# A helical minibinder against a FeoA-like domain

A phenylalanine in a loop, followed by arginine, glycine and proline, is the most distinctive residue of this binding site. Beside the loop lie a strand valine and several basic side chains. The target is a ferrous iron transporter FeoA-like domain-containing protein from the PVC group.

Target sequence: MKLKKFKRGSQGRVVSFVTEDRSYREKLLRMGLTLDAEFTVIRTSLFRGPVELEVKGSRLVLRSDEADGIEVEAL

Starting minibinder, 82 residues: SRRVRRELEEYYRVFFEISDAFMASQHRYRRNPSRENAERYRELRRLFFELADLLFEYEEEGDEEIYERMLEVKRRFYEVRN

Computed backbone of the complex, before any changes:
């Protein structure tokens, strides 16, 4: 499942990283978006803009390509 | 509106560039924690989060004042990048 299908206020969990881009994966991990990490969607964009998540009390803003690089599941 | 959408798409590309520059500056600072690298990292971080907030707000409001702030962030970014 992709983040673009989530609505504001929805909660999810990181299932896997589908990108082979090591630098993107390392960025996400350092920001707390690890495997099984739970997140809340705070803000979304309609036109392939950024998405804002809350992870472990911190705000994380992803570009659309970064958001597409993870598989998630709804909680 | 079509105008707001075109402007958002342009500034999503600017956001992409700021995001890359922000991450690169963080890496550079971690490898060499000089005063110059720290100042650059902090400024790019500020621009990154500022533009993110403005983009979300502009999509909702389409307010000319918000667009002007987006333009100022873009101008400042190109000054810092150079």
């Amino acid at each position: 499942m992709k983040l673009k299908k989530f609505k504001r206020g929805s909660q999810g969990r990181v299932v896997s990283f589908v990108t082979e881009d090591r630098s993107y994966r390392e960025k996400l991990l350092r920001m707390g978006l690890t495997l099984d990490a739970e997140f809340t969607v705070i803000r979304t964009s309609l036109f392939r803009g950024p998405v804002e998540l809350e992870v472990k009390g911190s705000r994380l803003v992803l570009r659309s390509d970064e958001a597409d690089g993870i598989e998630v599941e709804a909680l | 509106s079509r105008r707001v959408r075109r402007e958002l798409e342009e500034y999503y590309r600017v956001f992409f560039e700021i995001s890359d520059a922000f991450m690169a500056s963080q890496h550079r600072y971690r490898r060499n924690p000089s005063r110059e690298n720290a100042e650059r990292y902090r400024e790019l971080r500020r621009l990154f989060f500022e533009l993110a907030d403005l983009l979300f707000e502009y999509e909702e409001e389409g307010d000319e004042e918000i667009y002007e702030r987006m333009l100022e962030v873009k101008r400042r970014f190109y000054e810092v990048r150079n």

All structures and effects on binding were computed, so they are plausible estimates and not measurements. A script made each mutant from the reference, meaning the best design so far. Replacements always refer to the binder.

## 1. F15→I and F16→H

In helix 1, F15 lay against target P50, V61 and R63, and F16 against target R63. Should these replacements be adopted, the target was predicted to be held far more weakly. H16 hydrogen-bonded to target R63, but I15 had no lasting contact, perhaps because isoleucine lacked the ring's reach.

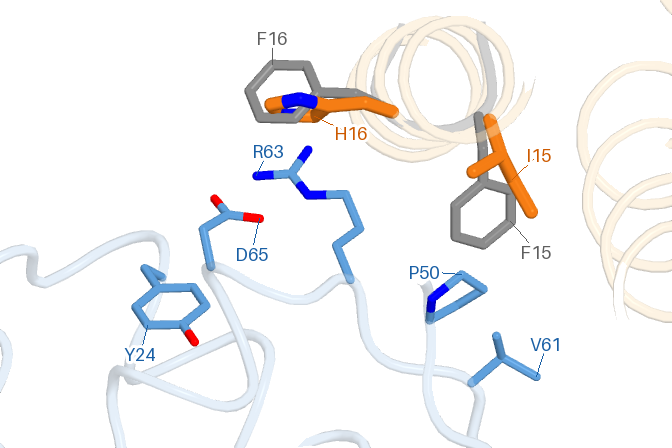
F15→I and F16→H near target P50, V61 and R63, with old side chains gray, new ones orange and target residues blue. Dashes in these pictures mark polar contacts in a single prediction; only those that persist from model to model count as bonds in the text.

## 2. Y12→M and F56→E

Y12 in helix 1 covered the target loop from F47 to P50, while F56 in helix 2 touched target R43, T44 and P50 through E52. The computed effect on binding was a large reduction. The mutant could not be placed reliably, plausibly because two broad aromatic contacts disappeared together.

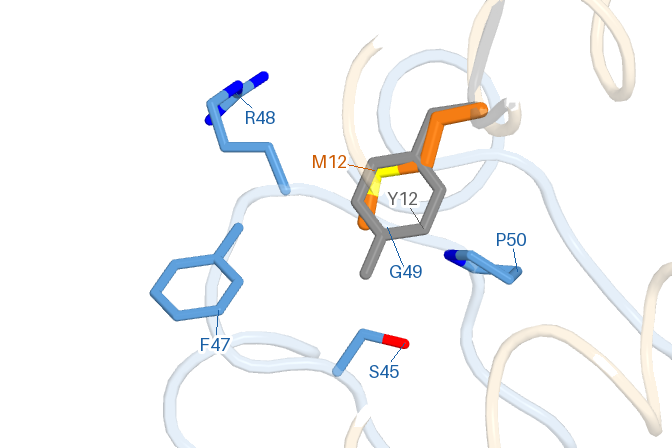
Y12→M laid onto the earlier pose, beside target F47 through P50.

## 3. Q26→H and E60→R

Q26 in helix 1 only grazed target R30, as E60 in helix 2 did target R8. Relative to the reference, the replacements made the modelled interaction far weaker. H26 remained marginal, R60 found no steady partner, and some contacts with target V61 and R63 lapsed. Added positive charge may have suited this basic surface poorly, although the local contacts did not explain so large a loss.

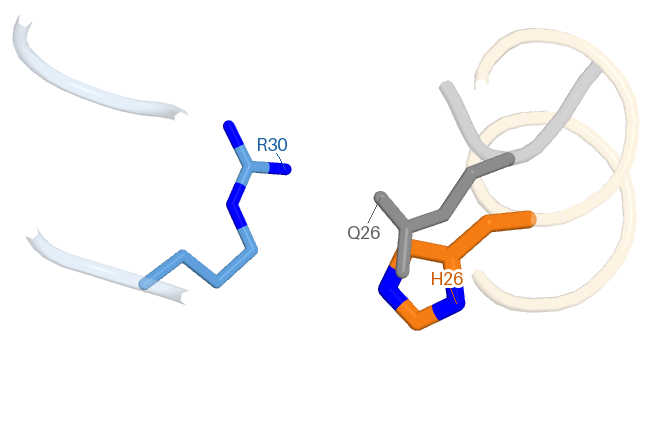
Q26→H beside target R30.

## 4. R30→W and F48→V

Binder R30 in helix 1 stood near the like-charged target R30, and F48 in helix 2 rested on target V61. The mutant was expected to bind much more weakly than the reference. W30 scarcely reached the target and V48 lost contact. Any relief of repulsion was apparently outweighed, perhaps by poorer hydrophobic cover for the target valine.

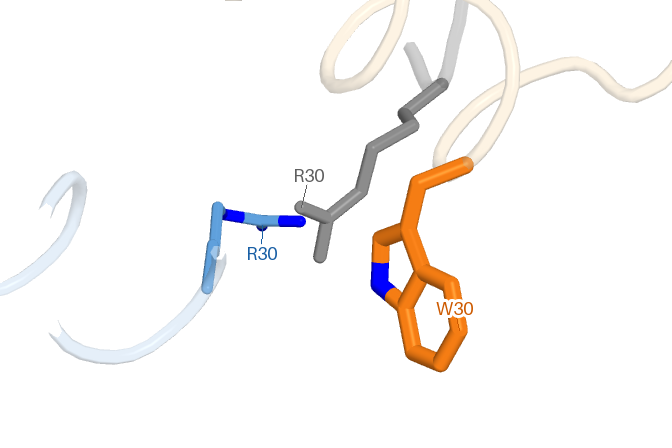
Binder R30→W beside target R30.

## 5. M23→D and F56→L

M23 in helix 1 leaned on target K27, and F56 spanned the patch around target R43 and P50. With these replacements, the target was predicted to be held more tightly. D23 kept the lysine contact and formed a salt bridge to target R30, while L56 touched target R43, S45 and P50. The new charge pair may have helped, but neither change was isolated. Both were carried forward.

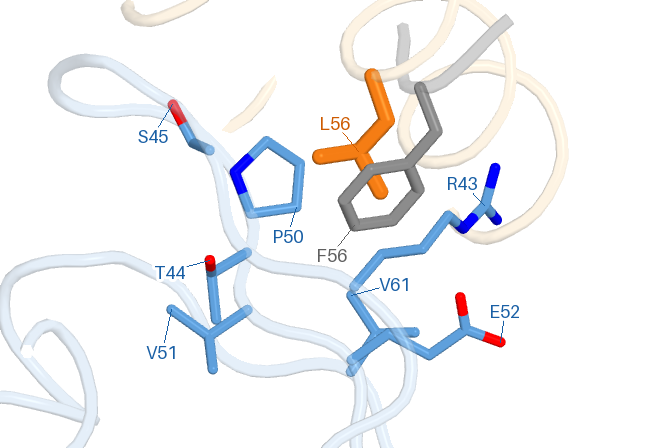
F56→L among target R43, S45 and P50.

## 6. F16→Y and L55→V

F16 touched target R63, and L55 in helix 2 now met target P50. Judged against the reference, the predicted effect on binding was about neutral. Both contacts survived, which may explain the tolerance, and Y16 added a hydrogen bond to the backbone of target D65. The reference was kept.

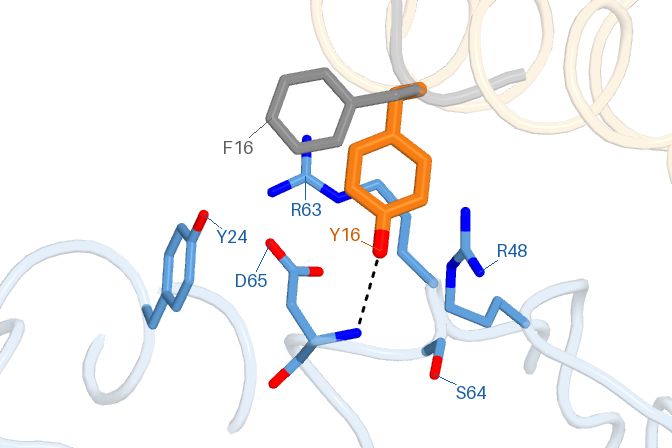
F16→Y near target R63 and D65.

## 7. Y12→H and F16→E

Y12 lay along target F47, R48 and G49, and F16 against target R63. The replacements made the computed interaction weaker than that of the reference. These contacts persisted, but E16 came near target D65. Repulsion between the acids, or the smaller ring at position 12, could have been responsible.

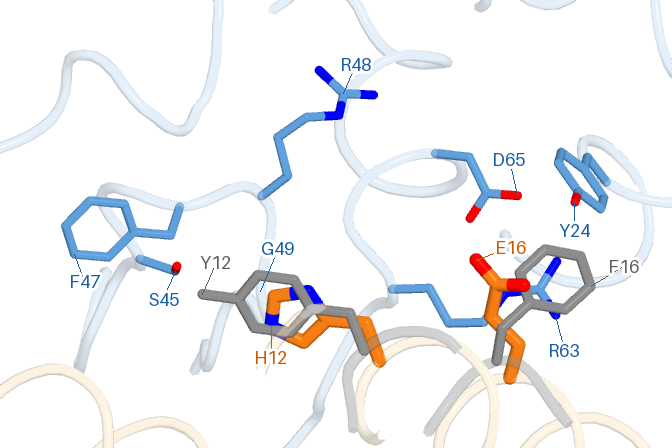
Y12→H and F16→E with target F47, R48, R63 and D65.

## 8. D23→I and L56→R

D23 paired with target R30, while L56 met target R43, S45 and P50. The mutant was expected to show far weaker binding than the reference. No dependable arrangement of the complex emerged. Isoleucine could not preserve the salt bridge, and the new arginine would probably have faced repulsion from target R43.

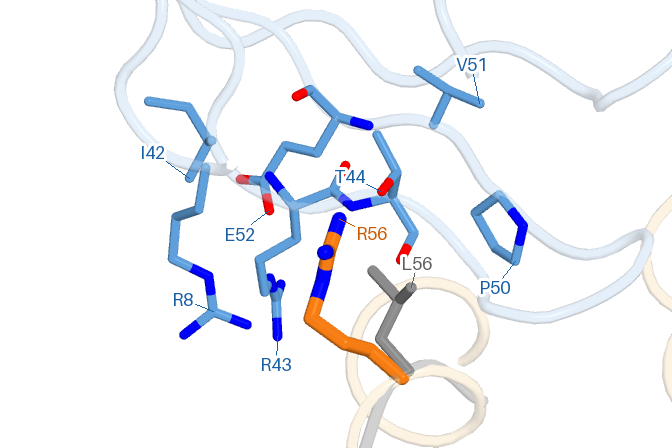
L56→R superimposed on the earlier pose, near target R43, P50 and E52.

## 9. S19→L and L55→V

S19 in helix 1 hydrogen-bonded to target K27 and touched target R63, while L55 adjoined target P50. Were the pair adopted, the predicted hold on the target would be much weaker. The binding geometry became uncertain. Because L55→V had been tolerated in mutant 6, suspicion fell on L19, a bulky nonpolar group in a polar space.

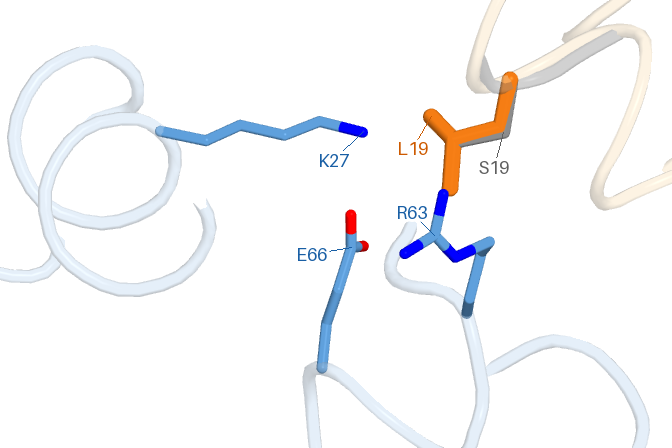
S19→L laid onto the earlier pose, among target K27, R63 and E66.

## 10. F49→L and E59→R

In helix 2, F49 touched target V61, while E59 hydrogen-bonded to target S45 and the backbone of target L46. The modelled effect on binding was a large reduction, and the binder's placement was unresolved. Arginine cannot accept hydrogen bonds as glutamate does, so an anchor on the loop may have gone along with the aromatic contact.

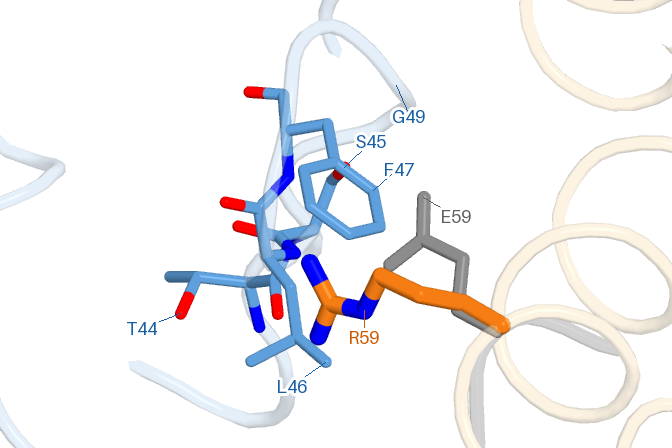
E59→R overlaid on the earlier pose, beside target S45, L46 and F47.

## 11. F15→D and F16→W

Both phenylalanines contacted target R63, and F15 also reached target P50. Relative to the reference, the predicted interaction became far weaker. No trustworthy complex was obtained. A carboxylate would probably be costly to bury against proline, although the bulk of tryptophan may also have mattered.

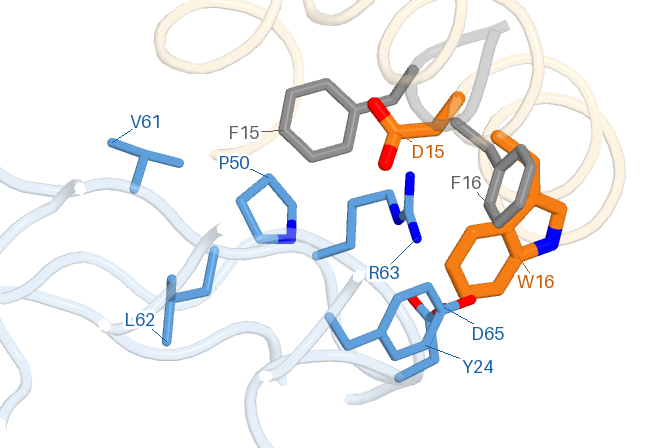
F15→D and F16→W laid onto the earlier pose, near target P50, V61 and R63.

## 12. F16→D and L56→F

F16 rested against target R63, and L56 against target R43, S45 and P50. This mutant was expected to bind more strongly than the reference. D16 made a salt bridge and a backbone hydrogen bond with target R63, while the restored F56 regained target T44, V51 and E52. Charge pairing and broader packing could each have contributed, and both replacements entered the reference.

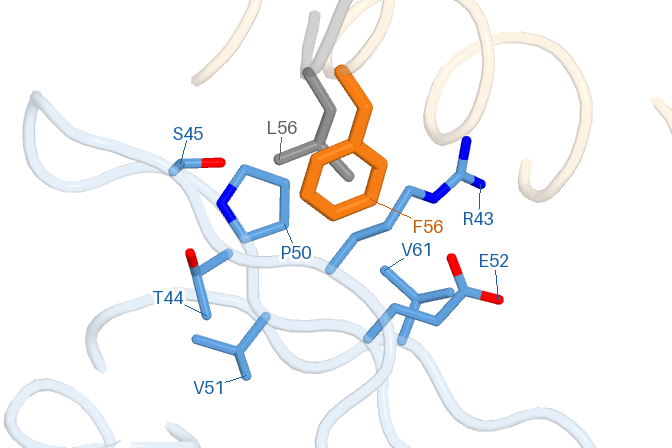
L56→F among target R43, T44, P50, V51 and E52.

## 13. F49→V and F56→Y

F49 lay against target R59 and V61, and F56 occupied the patch around target P50. Should both be replaced, the target was predicted to be held far more weakly. V49 lost contact, and binder D53 lost its salt bridge to target R59. Y56 hydrogen-bonded to the backbone of target P50 and E52, but those bonds apparently could not offset the losses.

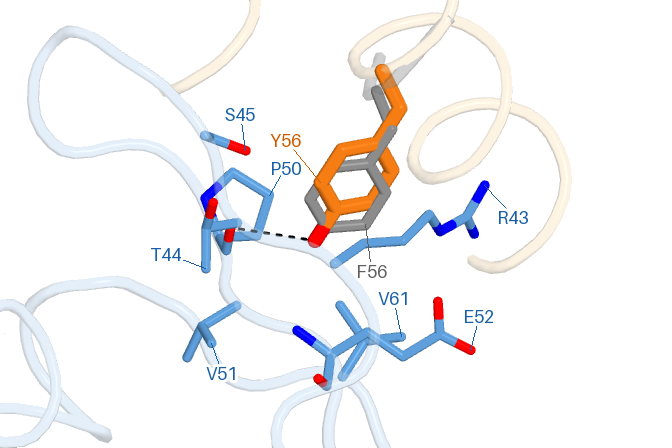
F56→Y near target R43, P50 and E52.

## 14. Q26→K and H27→L

Neither of these helix 1 residues had a persistent contact with the target. Judged against the reference, the computed effect on binding was an improvement. K26 remained free, while L27 settled against target R30, plausibly along the aliphatic part of the arginine. Their contributions were not separated, and both were retained.

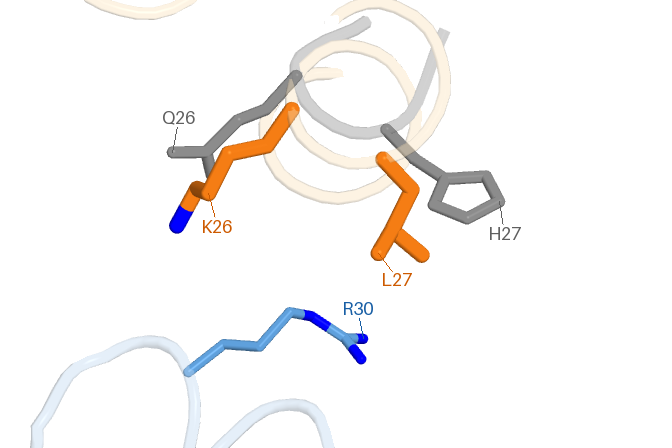
Q26→K and H27→L near target R30.

## 15. D23→Y and L27→V

D23 touched target K27 and paired with target R30, which binder L27 also contacted. The replacements made the modelled interaction weaker relative to the reference. Y23 kept only the lysine contact, and V27 merely brushed the arginine. The likely cost was a loss of both charge pairing and packing at target R30.

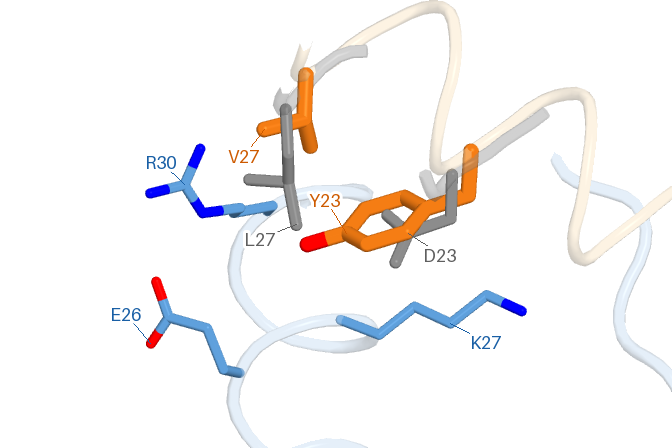
D23→Y and L27→V beside target K27 and R30.

## 16. D23→M and L27→H

These replacements returned two neighbours of target R30 to their starting identities. Much weaker binding than that of the reference was expected. M23 still touched target K27, but neither residue engaged the arginine, which supported the inference that these positions were useful through target R30.

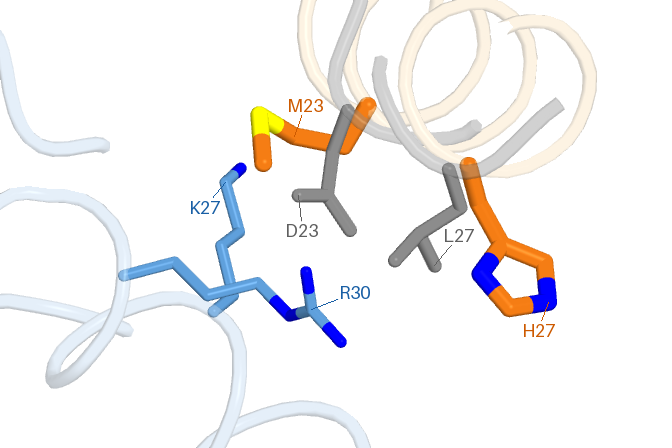
D23→M and L27→H beside target K27 and R30.

## 17. D16→I and L27→R

D16 was paired with target R63, and L27 leaned on target R30. With both replacements adopted, the target was predicted to be held more weakly. I16 touched its arginine without polar bonds, R27 had no stable contact, and binder D23 switched its salt bridge from target R30 to K27. Removing an acid and adding a base probably disturbed the charge network.

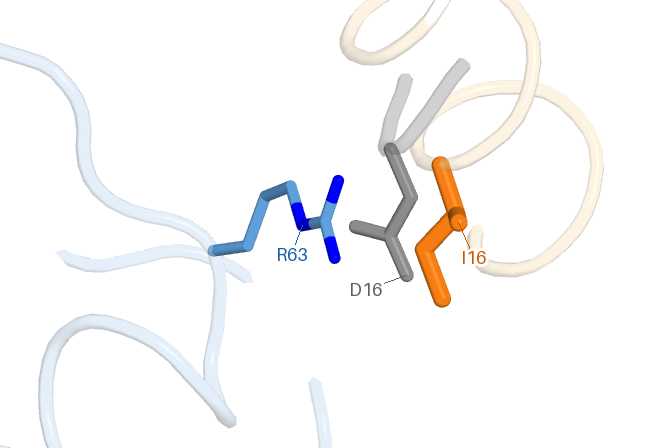
D16→I beside target R63.

## 18. D53→A and L55→F

D53 in helix 2 bridged target R43 and R59, despite lying near target E52, while L55 hardly reached target P50. The predicted effect on binding was a large reduction. F55 gained contact with the proline, but A53 had no steady partner. The extra packing seemingly did not make up for the missing salt bridges.

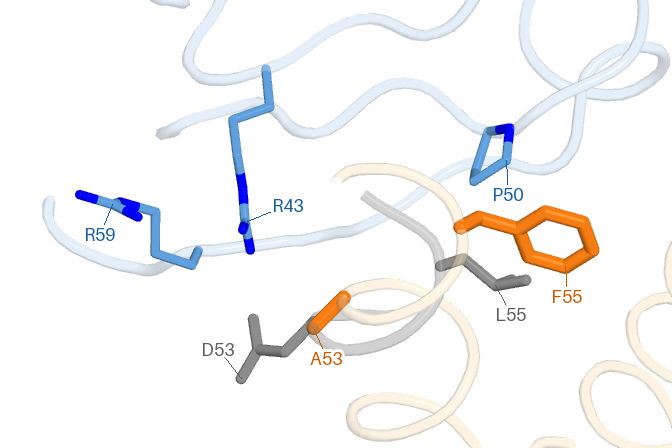
D53→A and L55→F with target R43, P50 and R59.

## 19. Y12→E and E59→K

Y12 covered target F47 through P50, and E59 hydrogen-bonded to the backbone of target L46. Relative to the reference, the pair made the computed interaction weaker. E12 bonded to the backbone of target R48 and G49 but left F47 and P50, while K59 only skimmed target L46. Both changes may have loosened the grip on the loop.

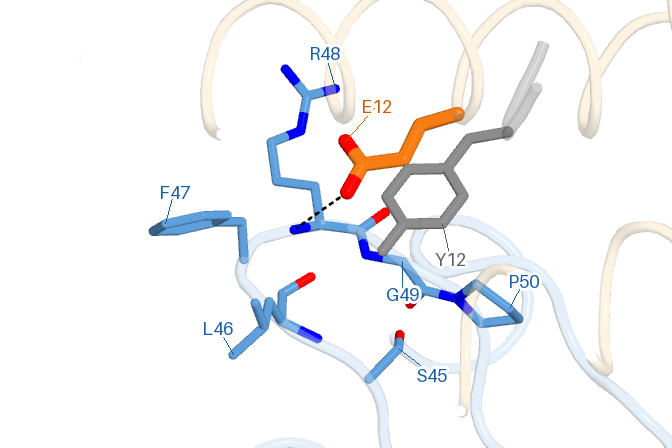
Y12→E along the target loop from S45 to P50.

## What the predictions favor

The best design was mutant 14, predicted to bind far better than the start. It carried F16→D, M23→D, Q26→K and H27→L, with position 56 back at phenylalanine.

Final sequence: SRRVRRELEEYYRVFDEISDAFDASKLRYRRNPSRENAERYRELRRLFFELADLLFEYEEEGDEEIYERMLEVKRRFYEVRN

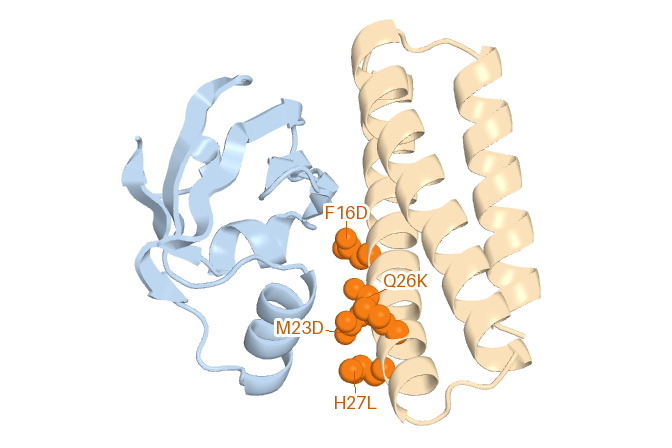
The final complex, with the target pale blue, the binder pale orange and side chains that differ from the start as orange spheres.

Because replacements came in pairs, preferences at single positions remain inferences. The predictions favored an aromatic centre on the binder: Y12 along the loop bearing target F47, F15 and F56 around target P50, and F48 and F49 over target V61. Around that centre they favored acids facing the target's arginines, with binder D16 at R63, binder D23 at R30, and binder D53 between R43 and R59. A small polar S19, a hydrogen-bond acceptor at position 59 and leucine at position 27 completed the binder's face.

The predictions disfavored mutants that put charges in the aromatic centre, shrank positions 15, 48 or 49, enlarged position 19, removed the paired acids, or placed bases at positions 27, 59 or 60.